# Designing a minibinder against a helical face of a Peribacillus thioredoxin family protein

The surface this binder covered was a mostly helical patch on a thioredoxin family protein from Peribacillus, where valine, methionine, proline and tyrosine side chains lay among polar and charged neighbors. The binder was a 69-residue miniprotein that approached the patch with its first and second helices. All structures here, and the direction of every binding change, came from computation and were not checked by experiment.

Target sequence: MSIHSFSLEQLQQNILDNEIYGIYIYTPICGTCQVASKMLTVVESMLHELKVERIDLNFLPDLANHYKIESVPCFLLFENGTLKERIYAFQSVPDLYTKLNR

Starting binder: QSKKERRKHFLKAAKRAYNKYINEGLSKDSEEFEILEMLYEVYEKHFDYKDFDDEEKEYIKKMKKVLNQ

Folding the sequences together gives this model.
């Protein structure tokens, strides 16, 4: 079992370093997170400029307070350092593509 | 980005999933089949068949055939 550790500061730097940056927040016990992650993977394959970091909230709980994350799965999209999309409802892959095709 | 770039990236993803599905003889229960379903949904909503070249159109037909079986 691998333990991944990201600091909030590292994520904030990545947000600043990339024109388009995404953070996908999940937990291992979240039943809907597997489907949402698959949908995101399909969209990522079509959007080459989008960088996505997947974060297990258990290893970075401060993220929830900092970005006011209310539930998982959650996807945050940043454009030029600014939060542009906050997604809790992964309704369909075409809708997700529309929101993330920047 | 451009409509042409969007078609190019879509086709790259579609070819990858289709070729893996066929070359590895995967079943309709496979993740690759699920990926093809998702890609076809994107195709239906965001792309027009007439905008693709002949080679690209053949892949779209192949996807549709697999998904309709």
């Amino acid at each position: 079992m691998s333990i991944h550790s990201f600091s909030l500061e590292q994520l904030q730097q990545n947000i600043l370093d990339n024109e388009i940056y995404g953070i996908y927040i999940y937990t291992p016990i979240c039943g809907t997170c597997q489907v949402a992650s698959k949908m995101l993977t399909v969209v990522e394959s079509m959007l080459h400029e989008l960088k996505v970091e997947r974060i297990d909230l258990n290893f970075l709980p401060d993220l929830a307070n900092h970005y006011k994350i209310e539930s998982v799965p959650c996807f945050l999209l940043f454009e030029n350092g600014t939060l542009k999309e906050r997604i809790y409802a992964f309704q369909s892959v075409p809708d997700l593509y529309t929101k993330l095709n920047r | 980005q451009s409509k042409k770039e969007r078609r190019k990236h879509f086709l790259k993803a579609a070819k990858r999933a289709y070729n893996k599905y066929i070359n590895e003889g995967l079943s309709k229960d496979s993740e690759e089949f699920e990926i093809l379903e998702m890609l076809y949904e994107v195709y239906e909503k965001h792309f027009d068949y007439k905008d693709f070249d002949d080679e690209e159109k053949e892949y779209i037909k192949k996807m549709k055939k697999v998904l309709n079986q």

At the start, helix 2 made most of the contacts. Binder I35, M38 and L39 gathered around target V42, while binder E41, V42, K45 and H46 lay against target P94. Salt bridges joined binder E34 to target K38 and binder K45 to target D95. From helix 1, binder H9 touched target M46 and H48 and hydrogen-bonded to the M46 backbone.

A script chose the mutations, which always refer to binder positions. Each new design was built from, and compared with, the best one so far, called the working design.

## The binder helices around target P94 and Y97

R6→L was predicted to be advantageous and became the working design. The arginine on helix 1 had only grazed target Y97 and N101, whereas the leucine settled against Y97 and the binder shifted its pose. Binder H9 gained packing and a hydrogen bond with target Y97, and binder A13 met target M46. In exchange, binder M38, L39 and E41 lost their respective contacts with target V93, M46 and P94. A nonpolar side chain probably suited the tyrosine ring better than a long, charged one, drawing helix 1 further into the interface.

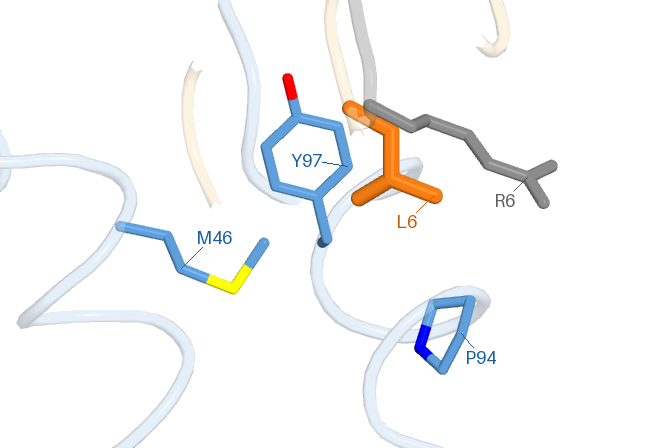
R6→L near target M46, P94 and Y97, with the old binder laid onto the new pose, the old side chain in gray, the new one in orange and target residues in blue. These views use one predicted model apiece and draw its polar contacts as dashes; a bond that most other predictions lack is treated as absent in the text.

H46→Y was predicted to be tolerated, with no clear change, and was not kept. In the shifted pose, this helix 2 histidine rested on target P94, and tyrosine did the same. Either ring can lie against a proline, which may explain the tie. Binder L6 also picked up a contact with target M46, to no evident benefit.

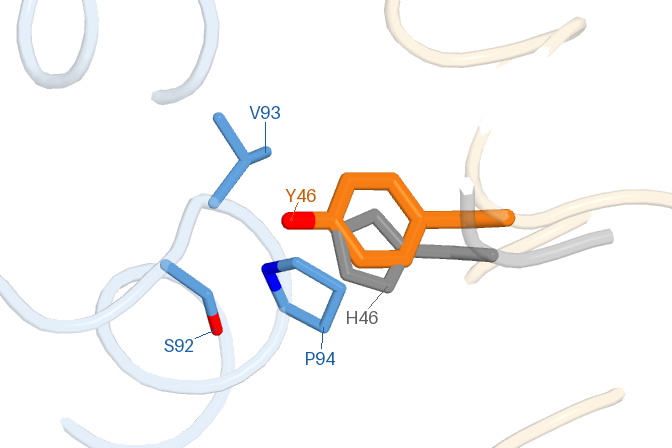
H46→Y beside target S92, V93 and P94.

## Helix 2 from target K38 to P94

With M38→L, the prediction was a more stable complex, and the mutation was carried forward. Both side chains lay against target K38, T41 and V42, so the contacts alone did not explain the gain. Leucine has fewer rotatable bonds than methionine and may have covered the same spot while giving up less freedom.

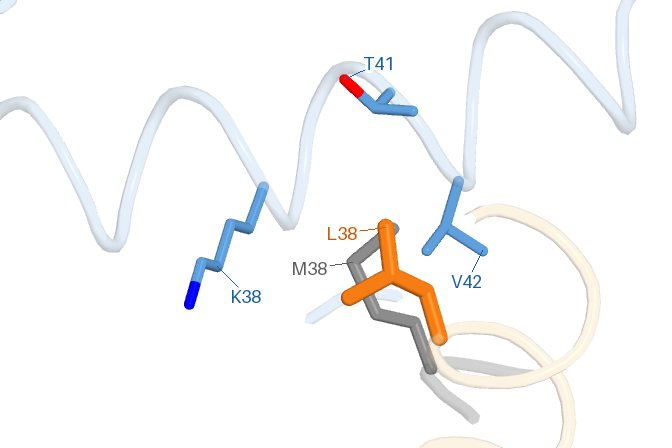
M38→L with target K38, T41 and V42.

E34→I was predicted to be damaging and was dropped. The glutamate no longer had a steady partner in the working design, and isoleucine added a contact with target K38. Helix 1 changed too: binder F10 met target V93, P94 and Y97, but binder H9 lost its packing on target M46 and its hydrogen bond to Y97, and binder A13 left target S45. Those losses may have outweighed the new nonpolar contacts.

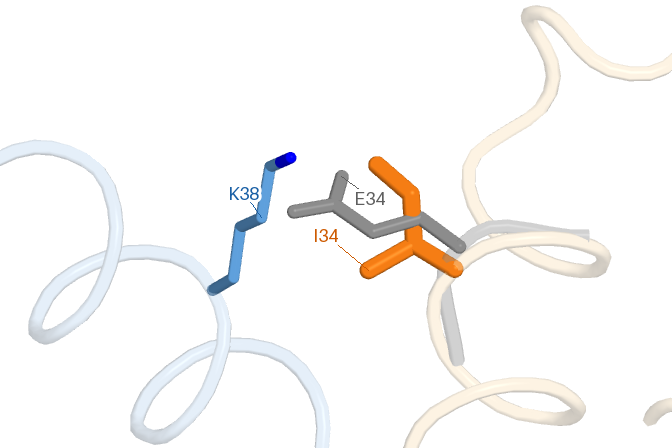
E34→I next to target K38, with the old binder laid onto the new pose.

H46→Y came up again, now alongside binder L38, and the computed effect was neutral. Histidine and tyrosine each leaned on target P94, and the larger ring found no additional partner. The working design kept its histidine.

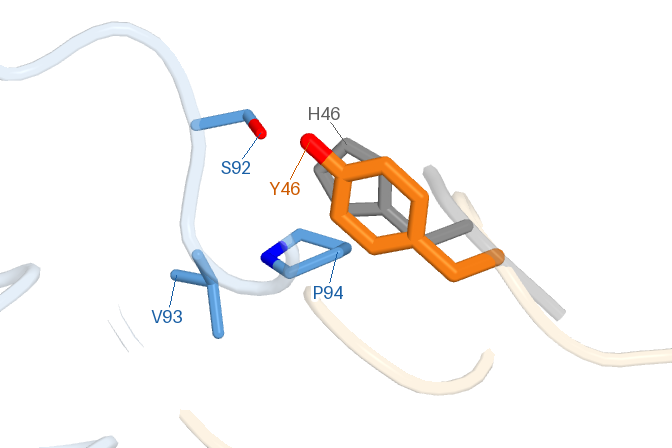
H46→Y in the binder carrying L38, with target S92, V93 and P94.

## The N-terminus and the helices around target M46

H9→K was predicted to destabilize the complex, so histidine stayed. Lysine still reached target M46 and Y97, but the hydrogen bond to Y97 was gone. Histidine offers a flat packing surface and a hydrogen-bonding nitrogen in one compact ring, a combination that a flexible, charged chain apparently could not replace.

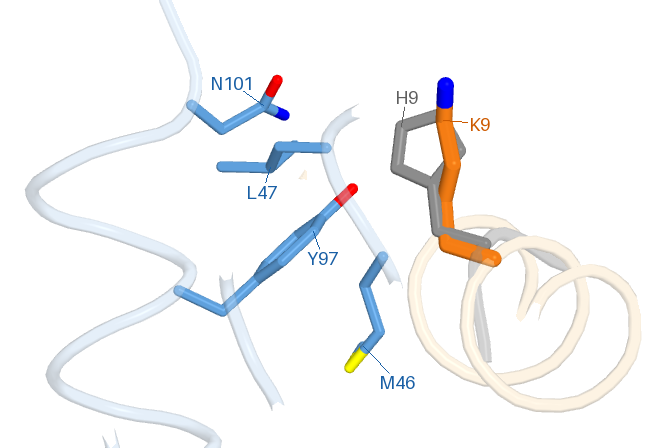
H9→K among target M46, L47, Y97 and N101.

The combination Q1→M + E31→K + H46→Y was also predicted to be damaging and was set aside. At the binder's N-terminus, methionine reached target Y97 and T98, where glutamine had made no lasting contact. Position 31 had no steady target partner in either form, and position 46 stayed on target P94. These contacts did not explain the decline. Since H46→Y alone had been neutral, the cause probably lay in the other mutations or in the combination.

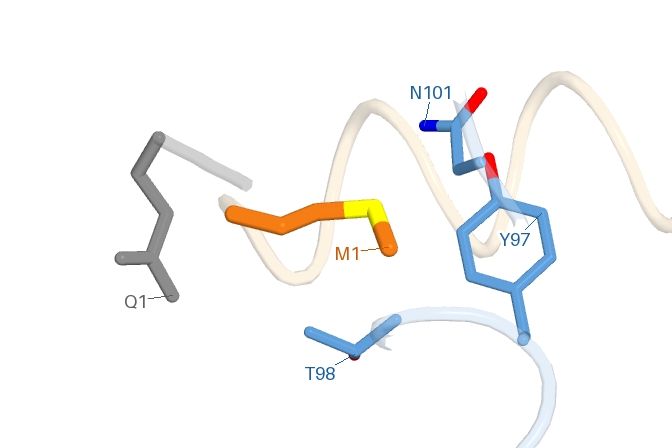
Q1→M near target Y97, T98 and N101, with the old binder superimposed on the new pose.

For F10→V + L39→V + V42→W, the predicted damage was severe, and the working design stood. Beforehand, binder F10 had brushed target M46, binder L39 had brushed target V42 and S45, and binder V42 had sat against target V42 and V93. The variant could not be placed reliably on the target. Tryptophan may have been too bulky, or the two smaller, β-branched valines may have weakened the binder's own helices and core, but this design could not separate those effects.

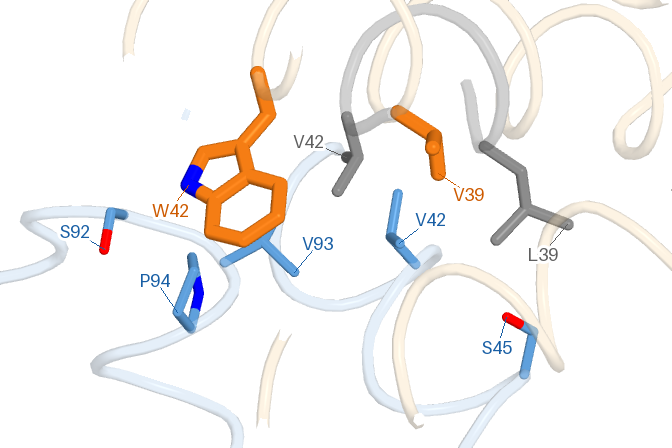
V42→W and L39→V with target V42, S45, S92, V93 and P94.

L6→T was predicted to destabilize the complex greatly and was discarded. Threonine still touched target Y97, and binder Q1 gained a hydrogen bond to target N101, but binder H9 came off target M46. Threonine is shorter and more polar than leucine, and less at home in a helix. Merely reaching the tyrosine seemed insufficient without a sizable nonpolar side chain to cover it.

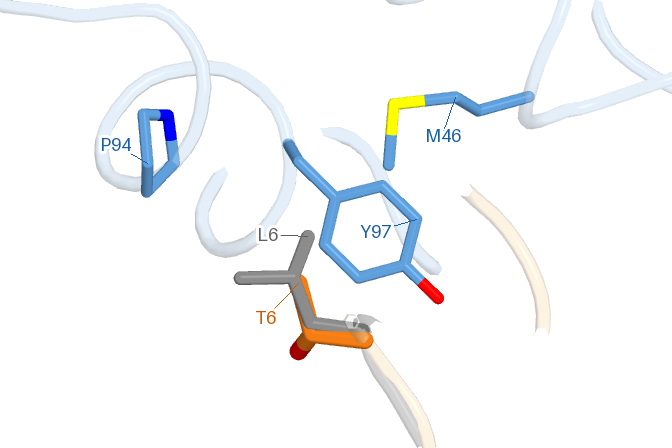
L6→T facing target M46, P94 and Y97.

H9→F + F10→A + A13→N was computed to be highly damaging and went no further. In the working design, binder H9 had engaged target M46 and Y97, binder F10 had skimmed M46, and binder A13 had fitted against target S45 and M46. No dependable pose emerged for the variant. Phenylalanine cannot form histidine's hydrogen bond, alanine removes bulk at position 10, and asparagine might crowd position 13, so any of the three could have contributed.

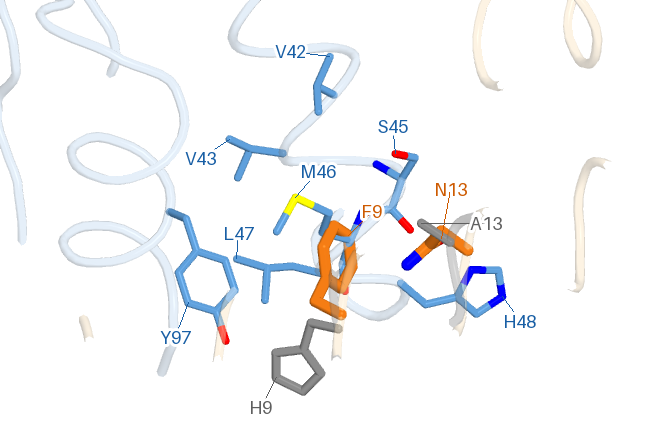
H9→F and A13→N near target S45, M46, H48 and Y97, with the variant laid onto the earlier design's pose.

## The nonpolar patch around target V42 and V93

L6→M + E31→K + V42→F was predicted to stabilize the complex, and all three mutations entered the working design. Methionine at position 6 kept the contact with target Y97 and added M46 and P94. Phenylalanine at position 42 kept target V42 and V93 and likewise added M46 and P94, so both binder helices converged on the same nonpolar residues. Position 31 still had no steady target contact. Fuller coverage of the patch was a plausible reason for the gain, although no single mutation could be credited.

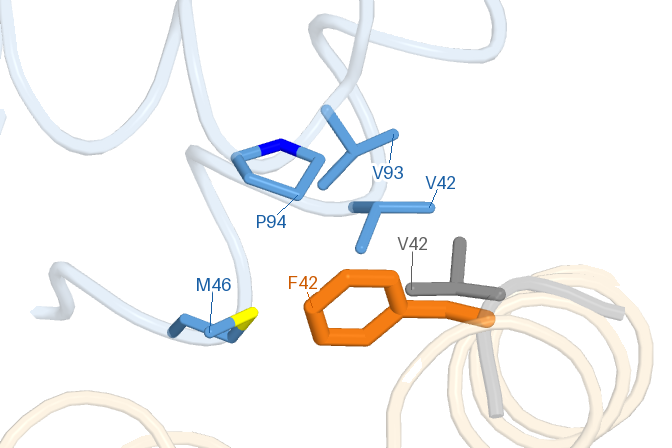
V42→F against target V42, M46, V93 and P94.

A large destabilization was predicted for Q1→H + L38→M + L39→Q, which was rejected. By then, binder Q1 lay against target T98 and N101 and hydrogen-bonded to the N101 backbone. Binder L38 covered target K38, T41 and V42, while binder L39 only skirted target V42, S45 and M46. The variant's pose was too uncertain to read contacts from. It undid the favorable M38→L and put a polar group where leucine may have supported the binder's core, but each mutation's share remained unknown.

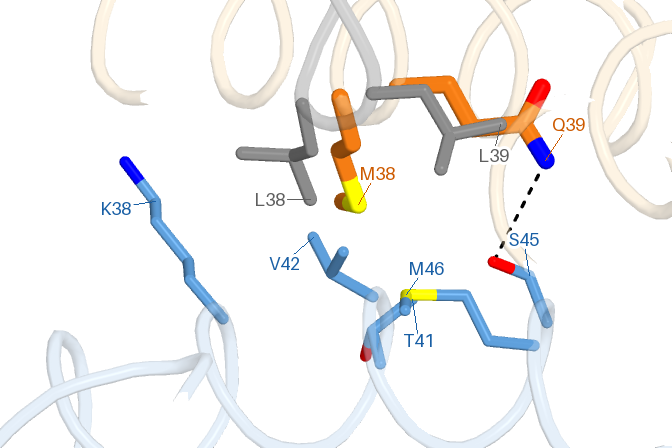
L38→M and L39→Q with target K38, T41, V42, S45 and M46.

L38→E, a single mutation, was predicted to be damaging, and leucine was retained. Glutamate kept the contact with target K38 but lost T41 and V42. Although an acid beside a lysine can look attractive, no salt bridge appeared in the model. The position seemed better served by a side chain covering the nonpolar parts of all three residues.

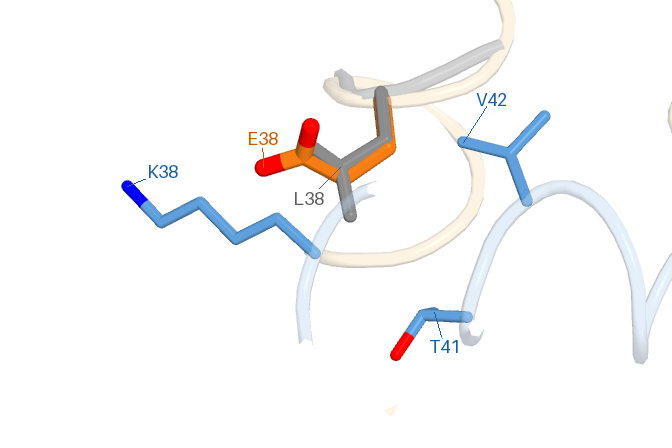
L38→E beside target K38, T41 and V42.

M6→R + L38→Q + F42→V was expected to destabilize the complex severely and was not adopted. The three replaced residues had together spanned target K38, T41, V42, M46, V93, P94 and Y97, and without them the binder had no trustworthy placement. Two positions reverted to their starting residues while the third became polar, which probably removed too much nonpolar coverage at once.

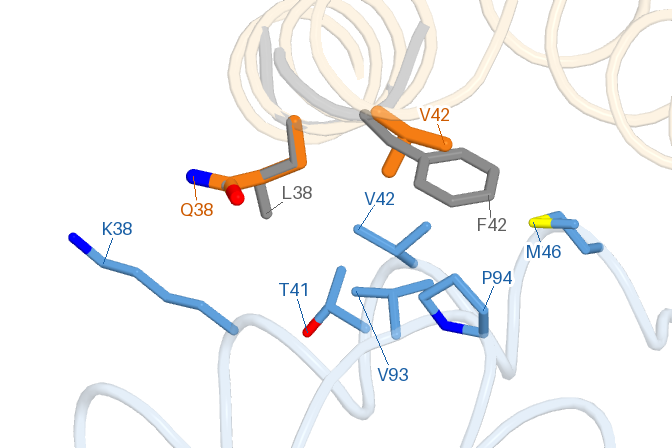
F42→V and L38→Q near target K38, T41, V42, M46, V93 and P94, with the variant overlaid on the earlier design's pose.

## The rim at target N101 and the center at M46

Q1→Y was predicted to be tolerated, leaving the working design unchanged. Glutamine had touched target T98 and N101, with a hydrogen bond to the N101 backbone, whereas tyrosine lay along target P94, Y97 and T98. Exchanging a polar contact for aromatic packing appeared to be a roughly even trade.

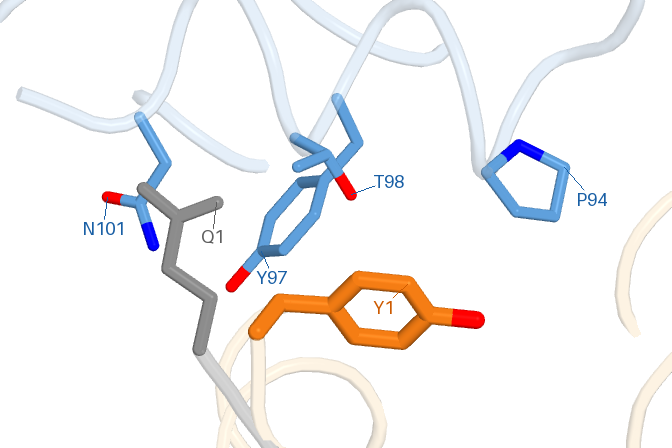
Q1→Y with target P94, Y97, T98 and N101.

The prediction for F10→L was a less stable complex, so phenylalanine remained. Leucine made fuller contact with target M46 than the ring had. However, binder F42 lost target V42 and M46, and binder H46 lost target P94. This suggested that F10 mattered indirectly, perhaps by bracing helix 2, despite hardly touching the target itself.

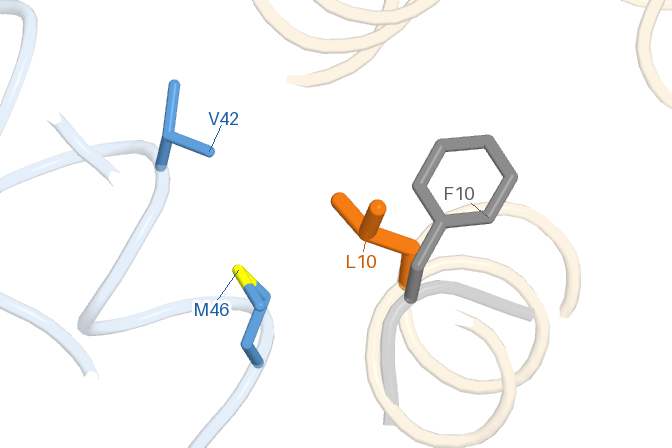
F10→L near target V42 and M46.

F42→M came out as tolerated in the predictions, with no advantage, and was not carried forward. Methionine held on to target M46 and V93 but gave up target V42 and P94, while binder M6 lost its contact with target M46. The contacts did not explain why these losses cost so little, but an aromatic ring was apparently not essential here.

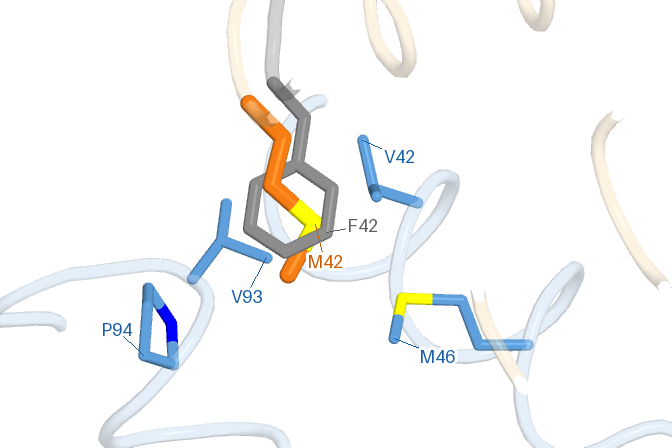
F42→M among target V42, M46, V93 and P94.

## The interface as a whole

The best design overall came from L6→M + E31→K + V42→F, and differed from the start by R6→M + E31→K + M38→L + V42→F. It was predicted to form a far more stable complex than the starting binder, with a confidently modelled interface.

Final binder: QSKKEMRKHFLKAAKRAYNKYINEGLSKDSKEFEILELLYEFYEKHFDYKDFDDEEKEYIKKMKKVLNQ

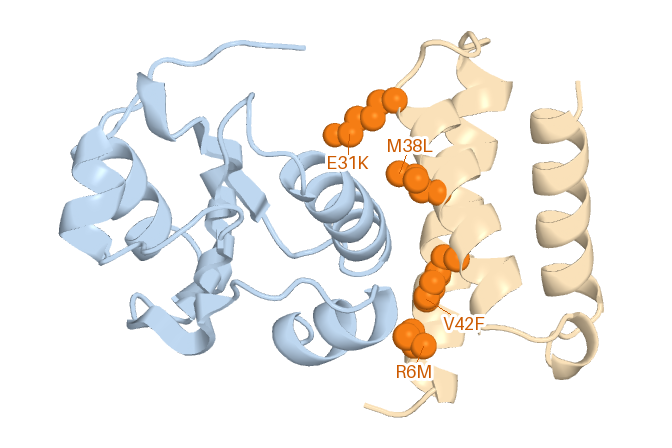
The whole final complex, with the target in pale blue, the binder in pale orange and the side chains that differ from the start as orange spheres.

The predictions favored nonpolar coverage of target V42, M46, V93, P94 and Y97 from both binder helices. Binder position 6 did best with leucine or methionine against target Y97, and position 38 with leucine across target K38, T41 and V42. Position 42 suited phenylalanine or methionine over target M46 and V93. At position 9, the favored residue was histidine, which combined packing with a hydrogen bond to target Y97.

Around these, the best model kept a small binder A13 against target S45 and M46, and binder F10 as a likely internal support. Binder Q1 and E5 hydrogen-bonded to target N101, and binder R16 to the backbone of target S45. Binder positions 1 and 46 each accepted tyrosine without gain, and binder K31 was never shown to help by itself.

The predictions argued against arginine or threonine at binder position 6, lysine at 9, leucine at 10, isoleucine at 34 and glutamate at 38. Replacing binder L39 also deserved caution, though it was tested only in combination. Above all, they favored keeping both helices seated around target M46, since a new contact did not pay when binder H9 or F42 was pulled away from it.